The target was a DUF6875 domain-containing protein from Burkholderiaceae.

Target sequence: MAMRPTQSEPLSFEEASVSKDLAKVISWIEHFLSNPHADLGRAGDVCPFARTAMLKQSFEFYLNHSESVQDLSRDIEMHMEQFHRSDTDHDIYRCRIVVPTHLEEAASAVEYVQKRLKPGFVERRLMVGQFYRGCEEPGLWNRHFRPLQSPVPLIAIRHMVPTDIAFLYNNERYTRTYLEEFGRRGHIALQQFEAAMETSK

Starting nanobody binder, numbered sequentially along the chain: QVQLQESGGGLVQPGGSLRLSCAASGDLDIIFITGWYRQSPGKQRELVATIDEDGIADHVYSVKGRFTISRENAKNAWYLQMNSLKPEDTGVYYCHANLFFGGESWGQGTQVTVSS

Modelled complex:
């Protein structure tokens, strides 16, 4: 099996804008993630960090040429380790976007890889997210909203932040890791999140 | 619940300076990322600057070198020092906070008018 070349450096915004797939991703970040939405269920942007991440140029764009789910999974593990080791500033806005371009069923592939690798990401105080056109993951503030629908399938890698309690609270090991990272303020955030979920029933 | 209140707005000549302040009250332990936004007449609300709890600040290009955000965690307050003010800086300035569980809070706004 021939070794597939791995892109060693992220594409700049200018370089990414000439890629058909990455141009769609950048437009989606600018026009969807970085803006309010009528169905969001709260005030503010769909992703409260995306606008600032764009302003800081903290997005890292990668095209992935893997032709199997297994190769994609291995490559995302390599991204995880590299992202973790290269954390010099702990920039909470740093977000690595990996777009698979050579998979026939990329949506199911990114879904599978995210689920398989999430425990390893959380252990490293990182988050891994899956996005694709038909993603059914509901919005926190409106269960009919689908915030993880992107124009092309992709994996997002970033630092764990206090707001991630929403994605961690239902797993005892993830919650323990979260609380170890954020301490007393994490405990307060968990209590408030649980109270907010109770009132939204 | 976090309540935010701006102060320090006003009328100033071009080239002048103002210092905006944001005071937070309520559940202060859950304040995470803080910042300032503004809304100019006829435009959408836009980011001006952010600062995190470790003091790492970022400013939009149009205000770099002229505005400085700062944060006093002990007082749960943050500030925007605005120097070399221009007429295009005129607008309503809002302080903003992201909260640990994903919510956010906004102040009511303070008017800044830069008039020649």
């Amino acid at each position: 099996m021939a070794m597939r070349p791995t892109q060693s450096e992220p594409l700049s915004f200018e370089e990414a804008s000439v890629s058909k797939d990455l141009a769609k991703v950048i437009s989606w970040i600018e026009h969807f993630l970085s803006n309010p939405h009528a169905d969001l269920g709260r005030a503010g942007d769909v992703c409260p960090f995306a606008r600032t991440a764009m302003l800081k140029q903290s997005f890292e764009f990668y095209l992935n040429h893997s032709e199997s789910v297994q190769d994609l999974s291995r490559d995302i593990e390599m991204h995880m380790e590299q992202f973790h080791r290269s954390d010099t500033d702990h920039d909470i806005y740093r977000c690595r976007i990996v777009v698979p371009t050579h998979l026939e069923e990329a949506a199911s592939a990114v879904e599978y890889v995210q689920k398989r690798l999430k425990p390893g990401f959380v252990e490293r105080r990182l988050m891994v997210g899956q996005f694709y056109r038909g993603c059914e993951e509901p919005g926190l503030w409106n269960r009919h909203f689908r915030p993880l629908q992107s124009p092309v399938p992709l994996i997002a890698i970033r630092h764990m932040v206090p707001t991630d309690i929403a994605f961690l609270y239902n797993n005892e090991r993830y919650t323990r890791t979260y609380l170890e990272e954020f301490g007393r303020r994490g405990h307060i955030a968990l209590q408030q999140f649980e109270a907010a979920m109770e009132t939204s029933k | 619940q976090v309540q935010l209140q701006e102060s320090g707005g006003g009328l100033v000549q071009p080239g002048g300076s103002l210092r905006l302040s944001c005071a937070a009250s309520g559940d202060l332990d859950i304040i995470f990322i803080t910042g300032w936004y503004r809304q100019s007449p006829g435009k959408q609300r836009e980011l001006v600057a952010t600062i995190d709890e470790d003091g790492i600040a970022d400013h939009v290009y149009s205000v770099k070198g002229r505005f400085t955000i700062s944060r006093e965690n002990a007082k749960n307050a943050w500030y925007l020092q605005m120097n070399s003010l221009k007429p295009e800086d005129t607008g309503v300035y809002y302080c903003h906070a992201n909260l640990f569980f994903g919510g956010e809070s906004w102040g009511q706004g303070t008017q800044v008018t830069v008039s020649s």

Every structure and binding outcome here came from computational prediction, and none was measured.

Trial 1 combined D27H and D29Y in the binder's CDR1 loop with N98W and L99T in CDR3. The starting parent sequence had no reliable placement on the target, so its contacts were unknown. After these swaps, the binder was predicted to hold on more loosely. It still lacked a dependable pose, leaving the loss unexplained.

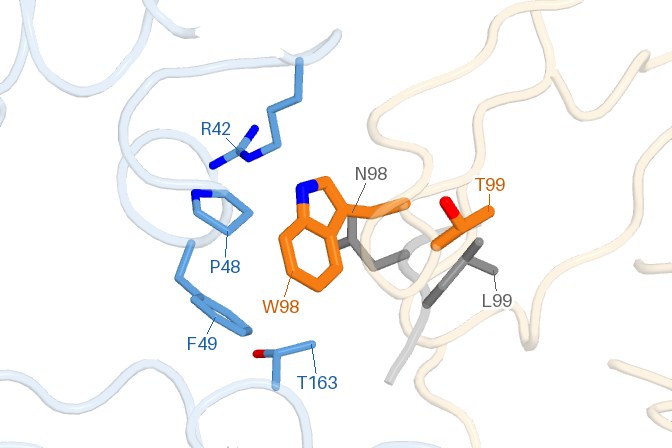
N98W and L99T with target R42, P48, F49 and T163, showing old side chains in gray, new ones in orange and target residues in blue. Each close-up shows one of several predicted models, with close polar atoms joined by dashes; the description keeps to bonds found in a majority of the models.

Trial 2 made the CDR3 swap G103M, again with no known contacts for the old residue. Adding it was expected to weaken binding. The placement remained too uncertain to suggest why.

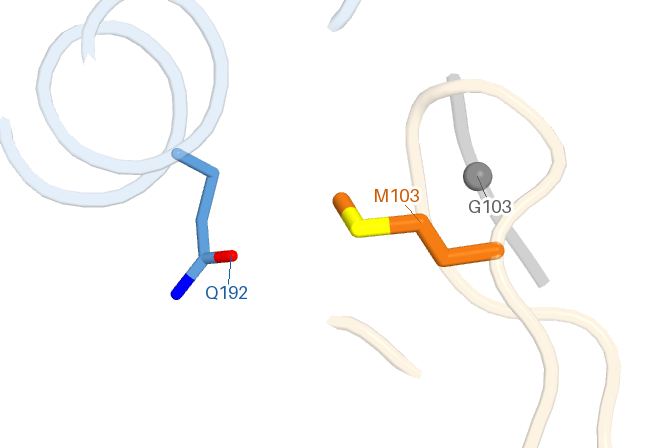
G103M with target Q192.

Trial 3 changed the neighboring glycine, also without known contacts, through G102R. This binder was a stronger predicted hit and became the parent sequence. It now had a credible pose, although R102 only grazed target Q192 and A195. Such light contact hardly explained the gain; replacing a flexible glycine may have steadied the loop.

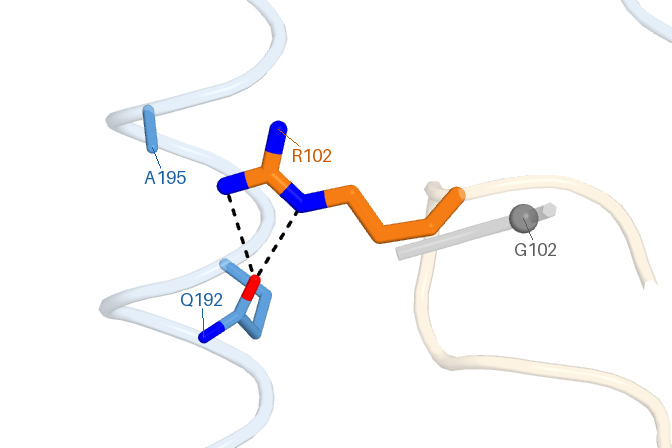
G102R with target Q192 and A195, the old binder laid onto the new pose.

Trial 4 introduced G103W where the glycine had brushed target A43. Predicted affinity fell sharply, and the pose became unreliable. Since methionine had also fared badly here, the loop probably needed glycine's small size or backbone freedom.

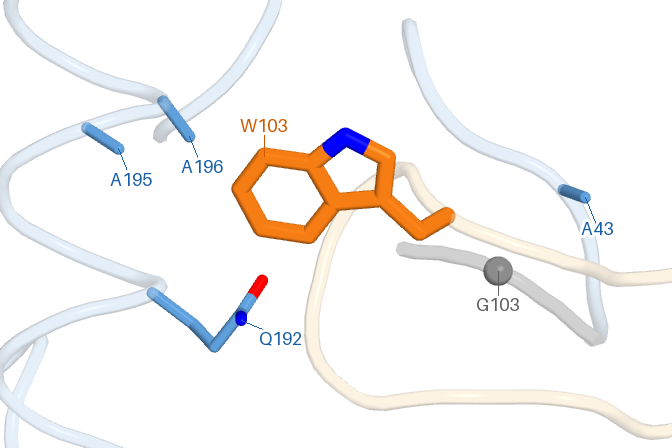
G103W with target A43, Q192, A195 and A196.

Trial 5 paired E53Y in CDR2 with F100L in CDR3. E53 had formed a salt bridge with target R185, while F100 had rested against target P162, T163, I188, A189 and Q192. Modelled binding was far better than that of the parent sequence, and both swaps were kept. Y53 lay against target I92, V161, P162, F182 and R185, and the smaller L100 retained A189 and Q192. The tyrosine ring may have buried enough nonpolar surface to outweigh the lost salt bridge, but neither swap was tested alone.

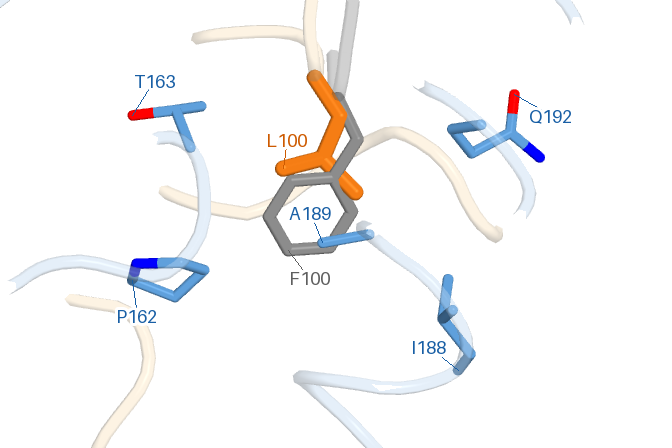
F100L with target P162, T163, I188, A189 and Q192.

Trial 6 combined F32H in CDR1 with L100Y, F101W and R102L in CDR3. F32 had touched target F49 and T163, and the CDR3 residues had covered target W141, T163, I165, A189, Q192, F193 and A196. Relative to the parent sequence, this was predicted to be a far poorer binder. No trustworthy pose remained. Larger rings might have crowded the interface, though no single swap could be blamed.

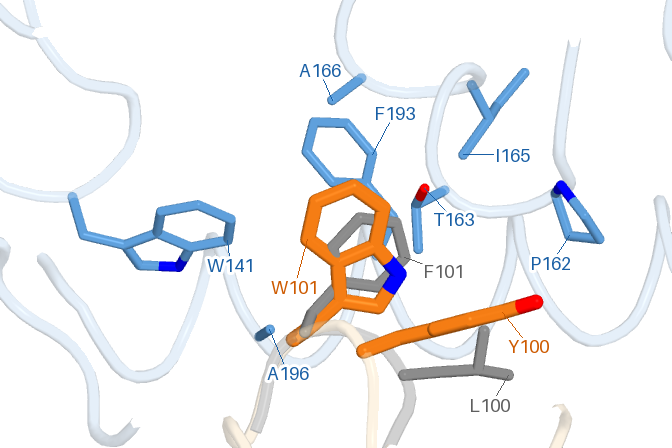
F101W and L100Y with target W141, P162, T163, I165, A166, F193 and A196.

Trial 7 made D58A in CDR2, where the aspartate had formed a salt bridge with target K56. After the swap, the binder's predicted grip was looser. A58 still touched K56, and binder D29 gained a salt bridge to target R184, but Y53 left target I92 and V161. The lost charge pair and packing apparently outweighed the gains.

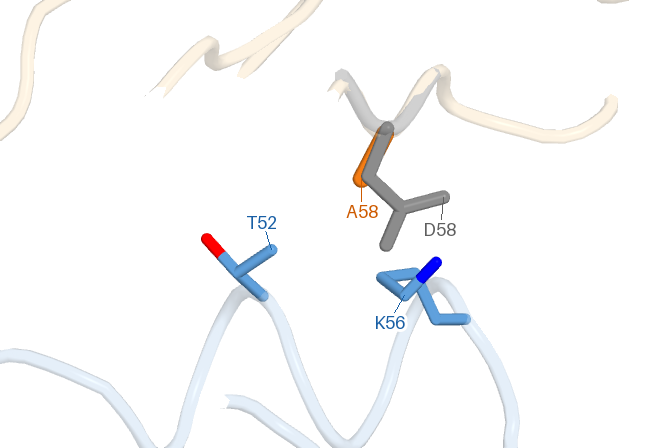
D58A with target T52 and K56, the old binder laid onto the new pose.

Trial 8 tested F32D, replacing the ring that had lain against target F49 and T163. Adding it was expected to make binding much weaker. D32 formed a salt bridge with target R185, while Y53 lost target I92, V161 and P162. In this setting, the new charge pair seemed a poor trade for hydrophobic contact.

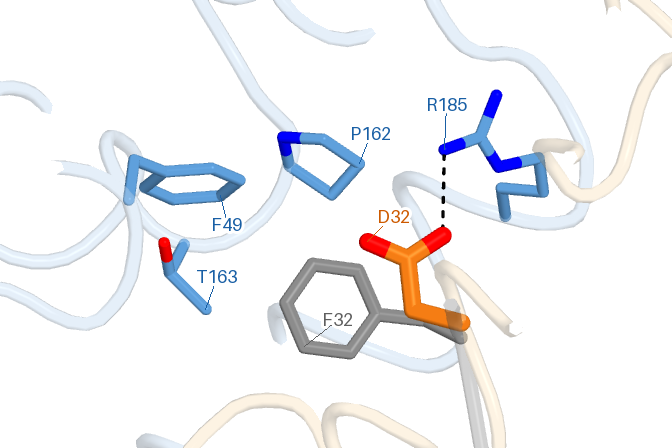
F32D with target F49, P162, T163 and R185.

Trial 9 combined F32D and D58A with the CDR2 swaps D54L and I56N. F32 had touched target F49 and T163, D54 and D58 had paired with target R185 and K56 respectively, and I56 had made no consistent contact. This binder was a stronger predicted hit, and all four swaps entered the parent sequence.

The pose shifted. D32 paired with R185, L54 met target I92, N56 skimmed I92 and Y93, and A58 rested on target L55 and K56. Binder D29 gained a salt bridge to target R184, and binder I31 a backbone hydrogen bond to R185, although Y53 again lost packing. Two swaps that had hurt separately thus belonged to a favorable combination. Perhaps removing D54 left R185 free for D32 while leucine supplied new nonpolar contact.

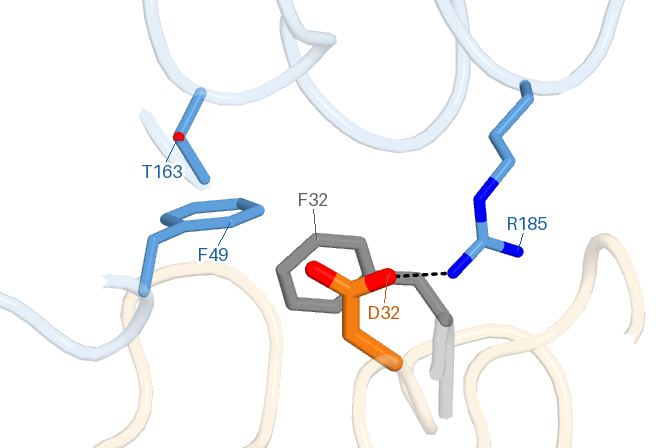
F32D with target F49, T163 and R185.

Trial 10 made E104I in CDR3. The glutamate had lain along target A43 and G44 and hydrogen-bonded to the G44 backbone. Computed affinity worsened. Isoleucine touched the same residues, but its side chain could not form that bond, which probably accounted for the loss.

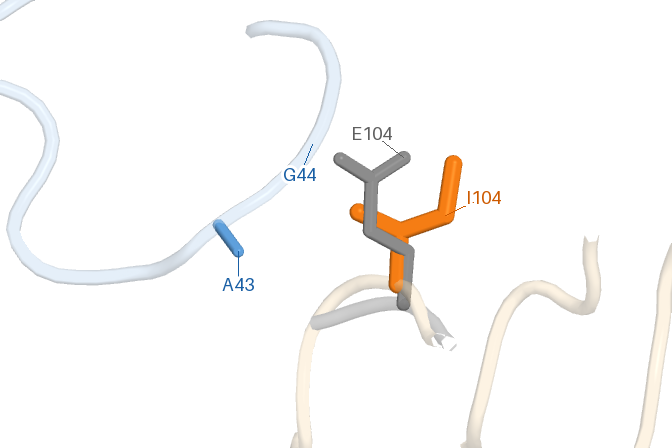
E104I with target A43 and G44.

Trial 11 tested F101V. The phenylalanine had nestled among target L140, W141, T163, I165, A166, A189, Q192 and F193. Predicted binding was worse than that of the parent sequence. Valine reached only target Q192 and A196, and binder D29 lost its salt bridge. The short side chain likely left this largely hydrophobic pocket unfilled.

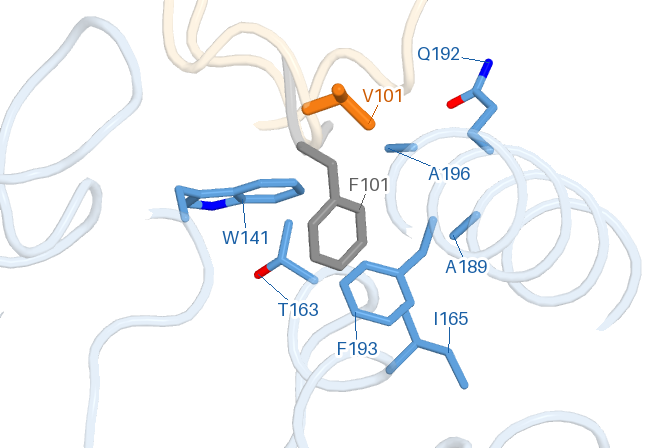
F101V with target W141, T163, I165, A189, Q192, F193 and A196.

Trial 12 paired I33Y in CDR1 with Y53I in CDR2, where the old residues had touched target F49 and R185 respectively. Relative to the parent sequence, the pair made a far poorer binder in the prediction. Both contacts survived, and Y33 added a hydrogen bond to the target P48 backbone, but binder D52 lost its hydrogen bond to target Y93 and A58 left target L55. Either change in shape could have displaced CDR2.

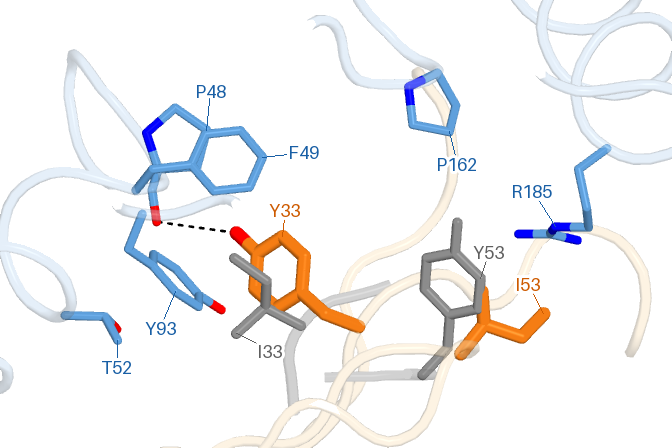
I33Y and Y53I with target P48, F49, T52, Y93, P162 and R185.

Trial 13 combined A58Y and N98Y. A58 had touched target L55 and K56, and N98 had touched target P48. After these swaps, the binder was predicted to hold on about as tightly as the parent sequence, which stayed unchanged. The tyrosines kept those contacts and hydrogen-bonded to the target backbone, Y58 at L55 and Y98 at D45. However, binder T50 and D52 lost their hydrogen bonds to target T52 and Y93, so gains and losses plausibly cancelled.

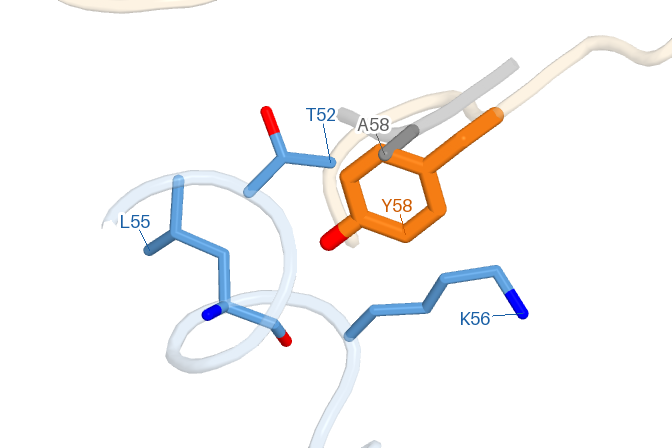
A58Y with target T52, L55 and K56.

Trial 14 made I33T and A58G, at residues that had rested on target F49 and on target L55 and K56, respectively. Adding the pair was expected to weaken binding greatly. T33 only brushed target F49, I92 and Y93, G58 scarcely reached K56, and binder D52 again lost its hydrogen bond. Reduced nonpolar contact was a likely cause, though each swap's share was unknown.

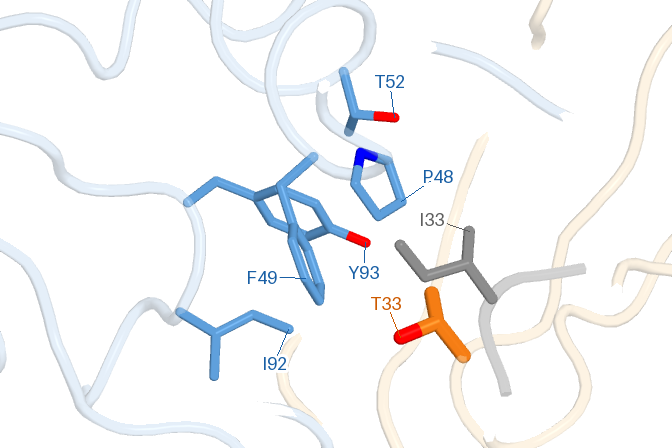
I33T with target P48, F49, T52, I92 and Y93.

Trial 15 paired L54E with F101L. L54 had touched target I92, and F101 had occupied the pocket around target W141 and F193. This binder was a weaker predicted hit. E54 found no lasting partner. L101 made backbone hydrogen bonds with target W141 and Q192 but no longer reached L140, I165 or A166. Either the charge near a nonpolar residue or the less complete pocket filling could have been responsible.

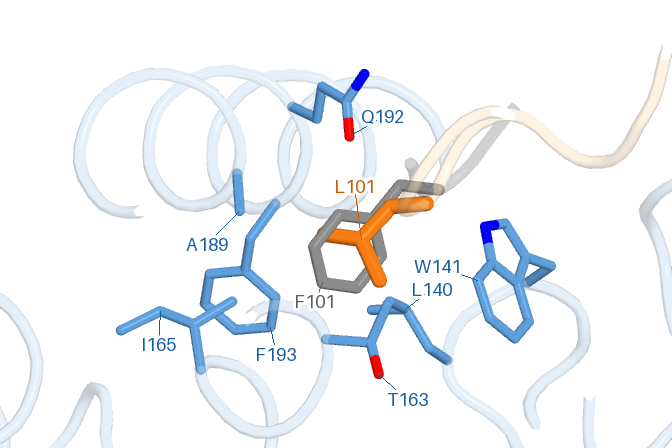
F101L with target L140, W141, T163, I165, A189, Q192 and F193.

Trial 16 tested D29L in CDR1, where the aspartate had paired with target R184 and touched I188. Predicted affinity dropped steeply. Leucine touched both residues but could not form the salt bridge, and binder F101 slipped from target L140. Charge therefore seemed to matter more here than contact alone.

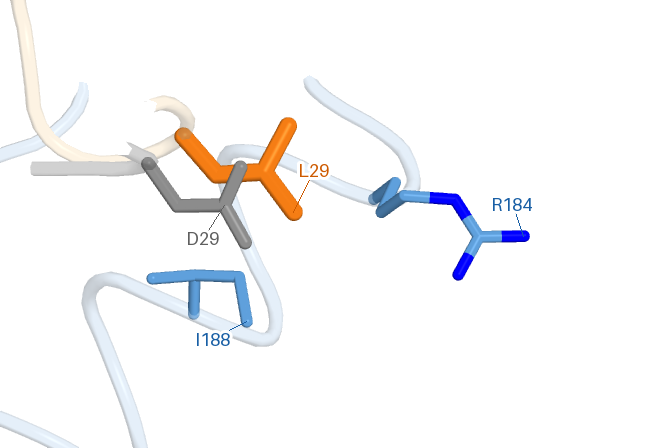
D29L with target R184 and I188.

The best design came from trial 9 and carried F32D, E53Y, D54L, I56N, D58A, F100L and G102R. It had a confidently modelled interface and was predicted to bind far better than the start.

Final sequence: QVQLQESGGGLVQPGGSLRLSCAASGDLDIIDITGWYRQSPGKQRELVATIDYLGNAAHVYSVKGRFTISRENAKNAWYLQMNSLKPEDTGVYYCHANLLFRGESWGQGTQVTVSS

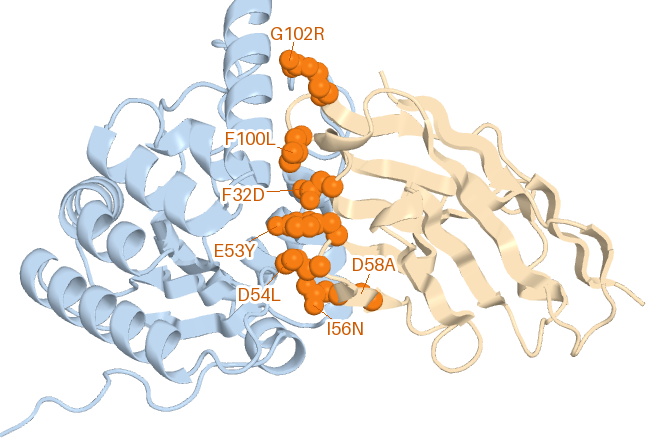
The final complex, with the target pale blue, the binder pale orange and side chains that differ from the start as orange spheres.

Overall, the predictions favored a binder with a hydrophobic anchor and well-placed charges. Phenylalanine at binder position 101 suited the pocket around target W141, I165 and F193. An acidic residue at 29 suited target R184, while one at 32 paired with R185 but was favored only alongside the CDR2 swaps. Binder I33, L54, A58 and L100 supplied modest nonpolar side chains against target F49, I92, L55 and A189, and Y53 laid a ring against R185, although support for these came from combined swaps. The polar binder residues T50, D52, R102 and E104 hydrogen-bonded to target T52, Y93, Q192 and G44.

The predictions disfavored shrinking F101, putting bulk at G103, and making D29 or E104 hydrophobic. They also gave no reward to variants that added hydrogen bonds while disrupting existing ones.